# An antibody Fv against an archaeal DUF5678 protein

The target was a DUF5678 domain-containing protein from Archaea, possibly a single domain of it. Its site comprised a strand, the flanking loops and nearby helices.

Target sequence: MNLQEEIAKSEEAYQENKENLEREYLGKIVAFCEKELVAIGDTIDQTLKAAEKKYPEKTFYFRRIGKNPTCGYIL

Starting Fv: VH: EVQLVESGGGLVQPGGSLRLSCAASGFTLSDYSIHWVRQAPGKGLEWVAYIWAFFDRTSYADSVKGRFTISADTSKNTAYLQMNSLRAEDTAVYYCARGDSYLGEDIWVFNLFYFAYWGQGTLVTVSS VL: DIQMTQSPSSLSASVGDRVTITCRASQSISDYLAWYQQKPGKAPKLLIYSASSLQSGVPSRFSGSRSGTDFTLTISSLQPEDFATYYCQQYYRRRTTFGQGTKVEIK

Numbering is sequential along each chain; binder residues carry VH or VL, and unprefixed residues are the target's. All structures were predicted, and each outcome came from comparing modelled interfaces, not from measurement.

Initially, CDR-H3 lay along the target strand, pairing backbones with F62 and R64. CDR-H2 met the helix bearing I44, L48 and E52, while CDR-L3 reached E57 and K58. Each design was made from the baseline, meaning the best design so far.

## CDR-H3 along the strand

VH F110M replaced a phenylalanine that rested against I44 and F62. The modelled interface after this change was plausibly far more stable. The methionine contacted L48, F60 and F62 and made a backbone hydrogen bond with F60, while VH V109 gained L3 and I7. A flexible hydrophobic side chain may have let the loop settle closer to the strand. This became the baseline.

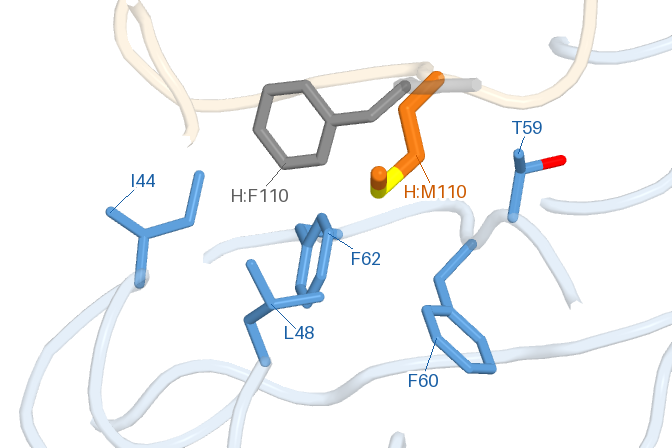
VH F110M near I44, L48, F60 and F62, with the old side chain gray, the new orange and target residues blue. These views use one predicted model apiece and draw its polar contacts as dashes; only those that persist from model to model count as bonds in the text.

VH I107V shortened an isoleucine lying against Y61 and P69. For this variant, predicted binding deteriorated sharply. Valine kept both partners, but VH N111 lost T59 and VL R94 stopped packing against E52. The local contacts did not explain so large a loss.

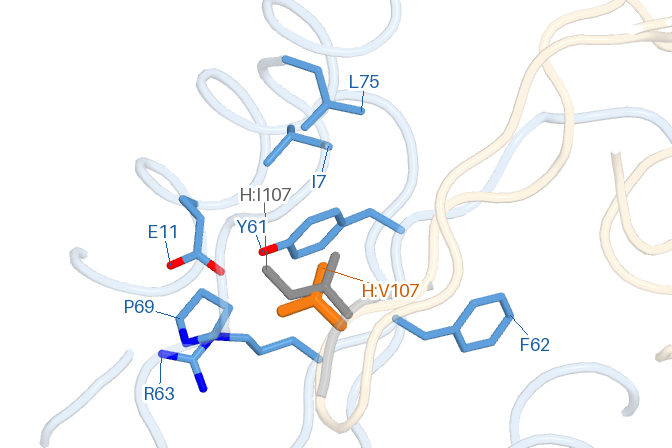
VH I107V beside Y61, R63 and P69.

VH I107L kept the size of that side chain at Y61 and P69 but moved its branch. Modelled with the target, the variant was seemingly a much weaker binder. Leucine retained P69 and exchanged Y61 for I7, suggesting that isoleucine's shape mattered as well as its bulk.

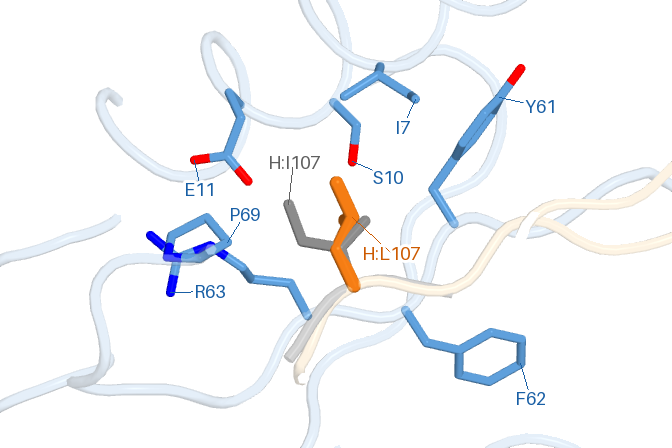
VH I107L among I7, Y61 and P69.

## The VL loops and the flanks of CDR-H3

VL Y92S, in CDR-L3, removed a tyrosine that packed against and hydrogen-bonded to E34 and K58. The predicted effect was much weaker binding. No reliable pose emerged, but serine was presumably too short to put its hydroxyl where tyrosine had.

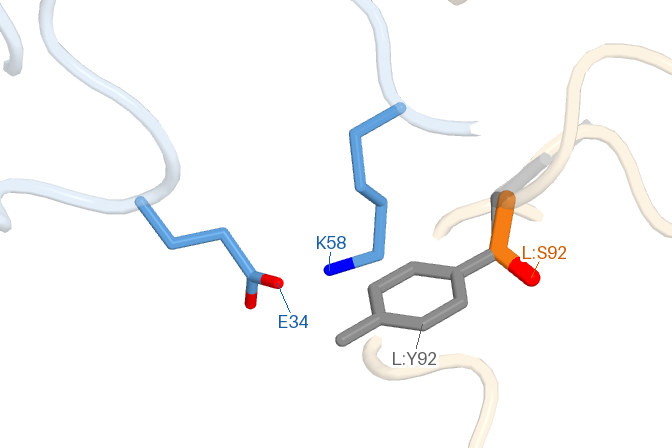
VL Y92S laid onto the earlier pose, beside E34 and K58.

The next design examined VH D100M, at a CDR-H3 aspartate that only grazed L3. Predicted binding was greatly diminished. The complex could not be placed with confidence; perhaps the aspartate supported the loop's conformation.

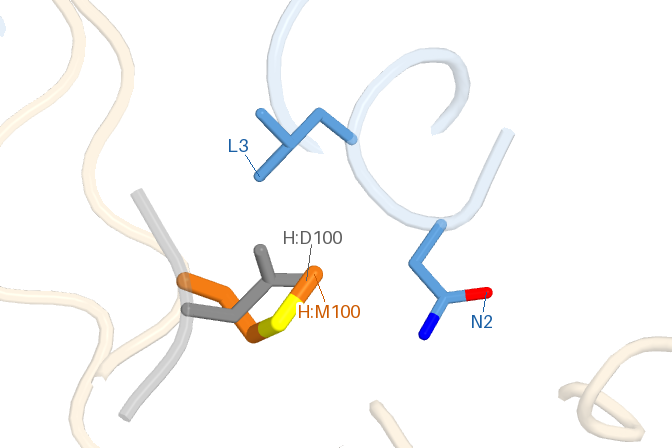
VH D100M near N2 and L3.

VH N111L put leucine where a CDR-H3 asparagine touched T59 and hydrogen-bonded to it through the backbone. The computed interface was plausibly far less stable. With the pose uncertain, I could only infer that a bulky nonpolar group suited this spot poorly.

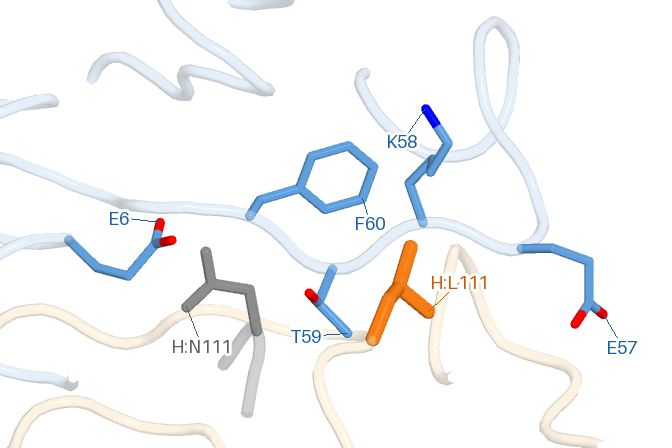
VH N111L laid onto the earlier pose, near K58, T59 and F60.

VL Y32H exchanged a CDR-L1 tyrosine hydrogen-bonded to E6. Binding was predicted to deteriorate a great deal. Histidine found no lasting partner, and VL S50 lost its hold on M1. The shorter side chain apparently could not reach the glutamate.

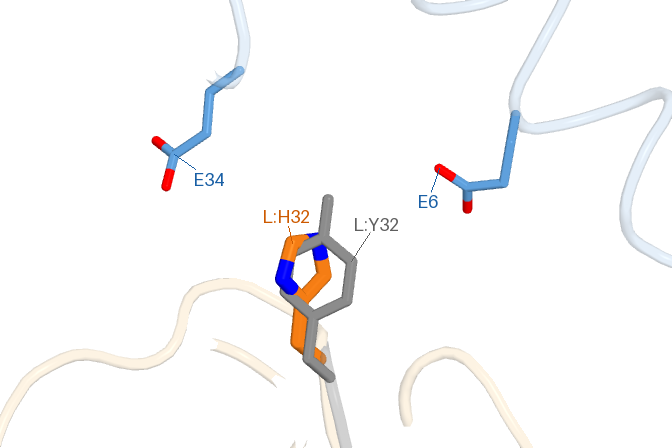
VL Y32H with E6 and E34.

VH N111S returned to the asparagine on T59 with a smaller polar residue. In the modelled complex, this variant was seemingly a stronger binder. Serine only brushed T59; VH W108 gained contact with R64, and VL R95 lost a backbone hydrogen bond to E57. Considering leucine's result too, a small polar residue may have eased the loop's fit. The change was carried forward.

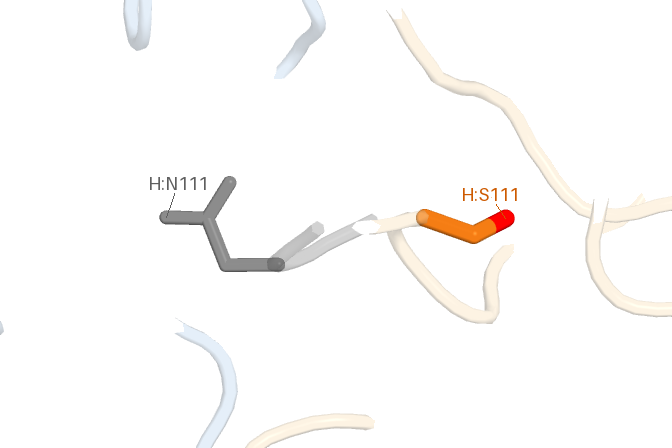
VH N111S, with the old binder laid onto the new pose.

## The strand and its adjoining loops

VH I107V was tried on this new baseline, where the isoleucine touched E11 and P69. The expected effect was again much weaker binding. There was no dependable pose to interpret, though the repetition suggested a preference for isoleucine's shape in both backgrounds.

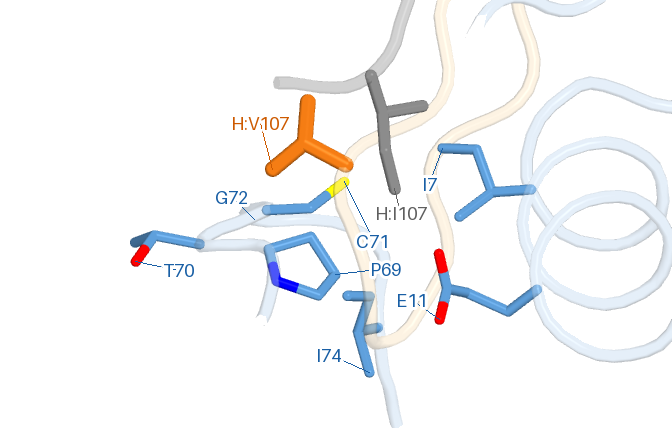
VH I107V laid onto the earlier pose, near I7, E11 and P69.

VH W52Y altered a CDR-H2 tryptophan that leaned on T59. Computed binding was greatly diminished, and the binder's placement became uncertain. The larger ring may have braced neighbouring loops as well as covering the threonine.

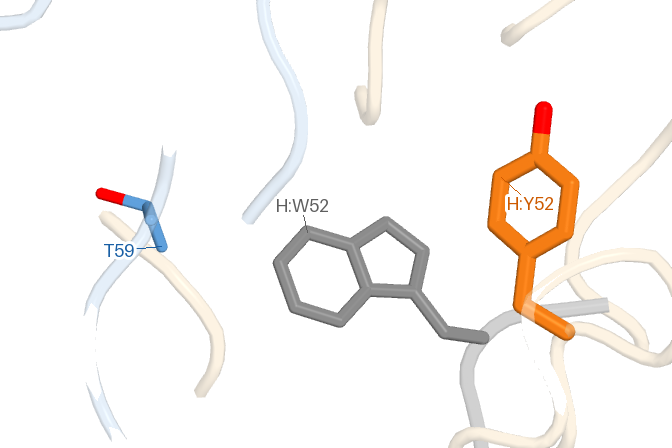
VH W52Y beside T59.

VH M110Y restored a ring where methionine contacted L48, T59, F60 and F62 and paired backbones with F60. The modelled interface was then plausibly far less stable, with no trustworthy pose. Both aromatics had fared worse than methionine, so this hydrophobic patch seemed to prefer a slender, flexible occupant.

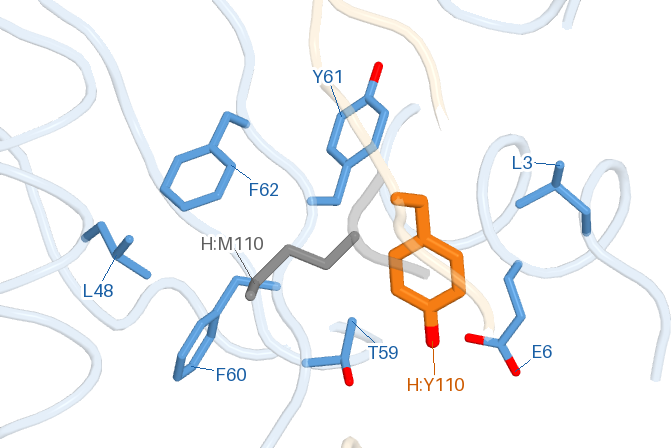
VH M110Y among L48, T59, F60 and F62.

## The base of CDR-H3 and the target's N-terminus

VH A116E added a charge at the base of CDR-H3, where alanine had no persistent target contact. For this variant, predicted binding improved. Glutamate made no lasting contact either, yet VH E105 gained a backbone hydrogen bond to R64 and VH D106 gained hydrogen bonds to T70. In exchange, VH Y102 lost I7 and T70, and VH D106 lost its packing against R64. The benefit was presumably indirect, through the loop's positioning. This became the baseline.

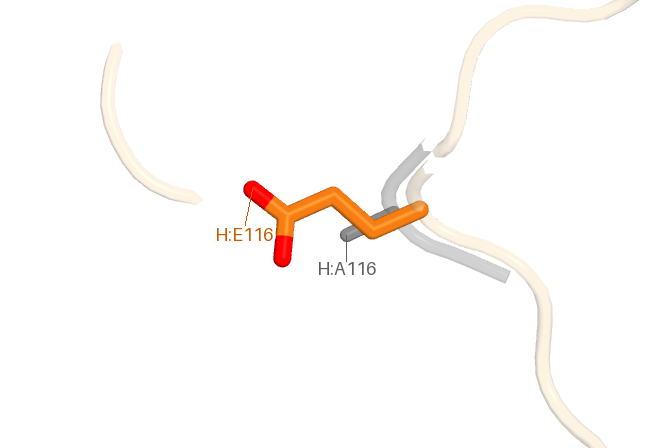
VH A116E, with no target residue close enough to draw.

VH D100M was revisited with the aspartate now packed against L3. The modelled variant was seemingly a far weaker binder. Methionine scarcely reached L3, and CDR-H3 lost hydrogen bonds to R64, T70 and G72, consistent with the aspartate helping to shape the loop.

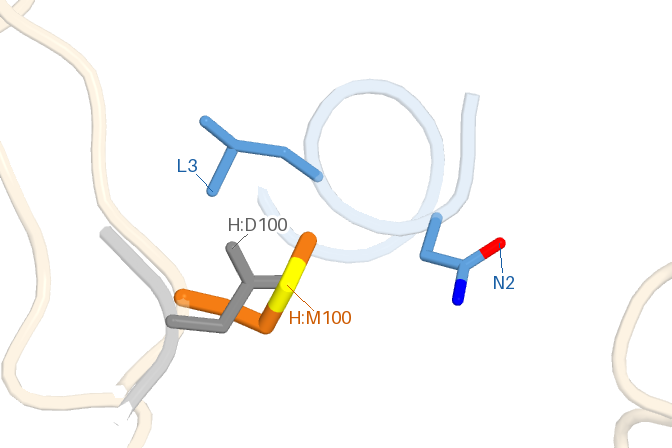
VH D100M beside N2 and L3.

VL Y32D put an acid in place of the tyrosine that now covered M1 and hydrogen-bonded to E6. The predicted effect was weaker binding. Aspartate bonded to the M1 backbone but gave up E6, which it may have repelled. Further off, VH I107 lost R63 and L75.

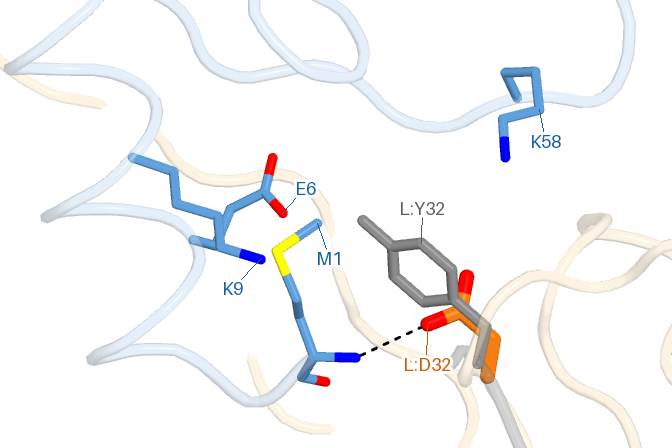
VL Y32D near M1, E6 and K9.

## The tip and ascending side of CDR-H3

VH W108R replaced a tryptophan that lay against I29, I44, F62 and R64 and paired backbones with F62. Predicted binding was severely diminished. No convincing pose remained; arginine would presumably have brought positive charge onto a largely hydrophobic surface beside R64.

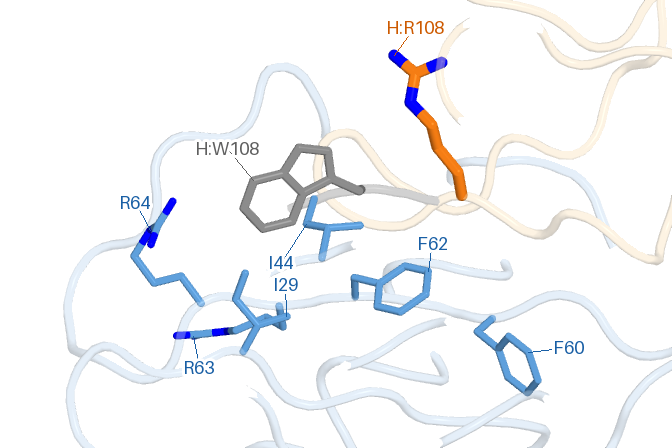
VH W108R laid onto the earlier pose, among I29, I44, F62 and R64.

VH D100W substituted a large aromatic for the aspartate against L3. The computed interface afterwards was plausibly much less stable. Tryptophan spread over M1, N2 and L3, and VH Y114 gained N2, but VH Y102 lost C71 and G72, and VH E105 lost its bond to R64. The extra local contact apparently came at the expense of the loop's fit elsewhere.

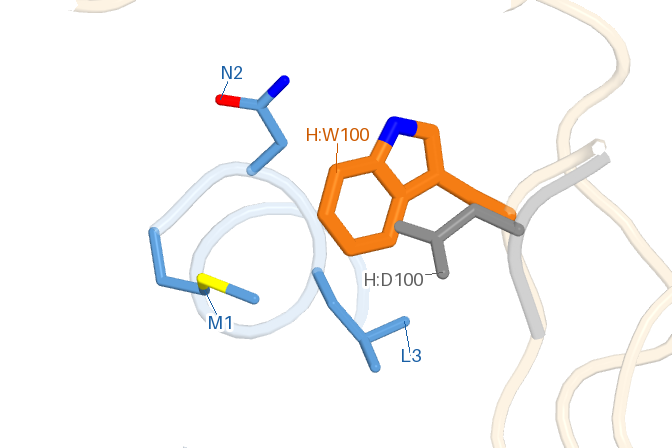
VH D100W with M1, N2 and L3.

VH D100V offered L3 a compact hydrophobic neighbour instead of that aspartate. Binding was predicted to deteriorate markedly, and the pose was unresolved. With methionine, tryptophan and valine all unfavourable, losing the carboxylate seemed a better explanation than size alone.

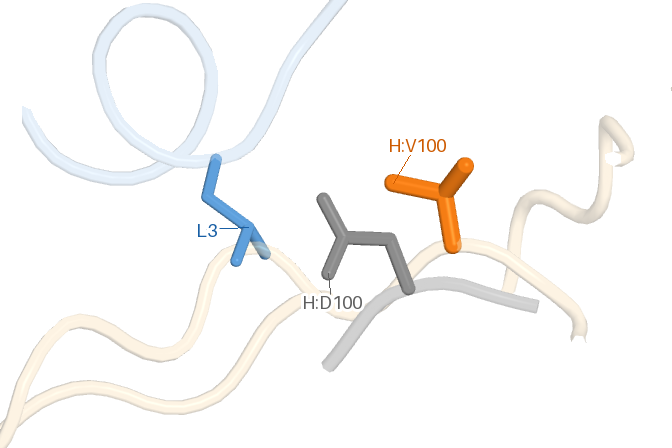
VH D100V laid onto the earlier pose, beside L3.

VH Y102E replaced a tyrosine that touched L3, C71 and Y73 and hydrogen-bonded to the G72 backbone. Modelled with the target, this was seemingly a much weaker binder. Its contacts could not be assigned reliably, but glutamate was unlikely to reproduce the ring's broad packing.

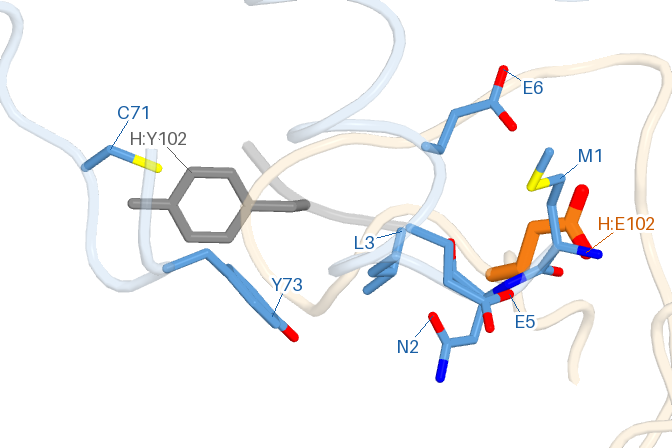
VH Y102E laid onto the earlier pose, near L3, C71 and Y73.

## The whole interface

The best design overall combined VH F110M, VH N111S and VH A116E. Its interface was modelled with confidence, and it was predicted to bind far better than the starting Fv.

Final Fv: VH: EVQLVESGGGLVQPGGSLRLSCAASGFTLSDYSIHWVRQAPGKGLEWVAYIWAFFDRTSYADSVKGRFTISADTSKNTAYLQMNSLRAEDTAVYYCARGDSYLGEDIWVMSLFYFEYWGQGTLVTVSS VL: DIQMTQSPSSLSASVGDRVTITCRASQSISDYLAWYQQKPGKAPKLLIYSASSLQSGVPSRFSGSRSGTDFTLTISSLQPEDFATYYCQQYYRRRTTFGQGTKVEIK

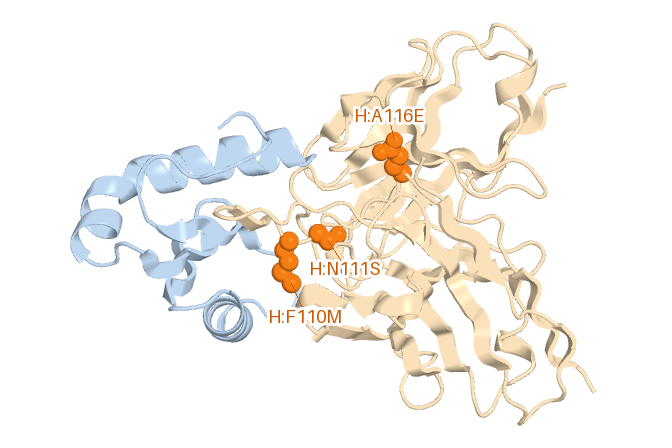
The final complex, with the target pale blue, the binder pale orange and the changed side chains as orange spheres.

The predictions favoured a CDR-H3 that paired its backbone with F60, F62 and R64 while covering the adjacent hydrophobic surface. That meant isoleucine at VH 107, a broad aromatic at VH 108 and flexible methionine at VH 110, with tyrosine at VH 102 bridging L3 and the target's C-terminal loop. They also favoured supporting residues with little or no target contact: aspartate at VH 100, small polar serine at VH 111 and glutamate at VH 116.

Around this core, the preferred model kept VH W52 and used VL Y32 and VL Y92 to reach E6 and E34. It also paired VH D106 with R64, and VH R57 and VL R94 with E52, although those binder residues were never varied. The predictions argued against shrinking the peripheral aromatics, placing charges at VH 102 or VH 108, reshaping VH I107, returning a ring to VH 110, or making VH 100 or VH 111 hydrophobic.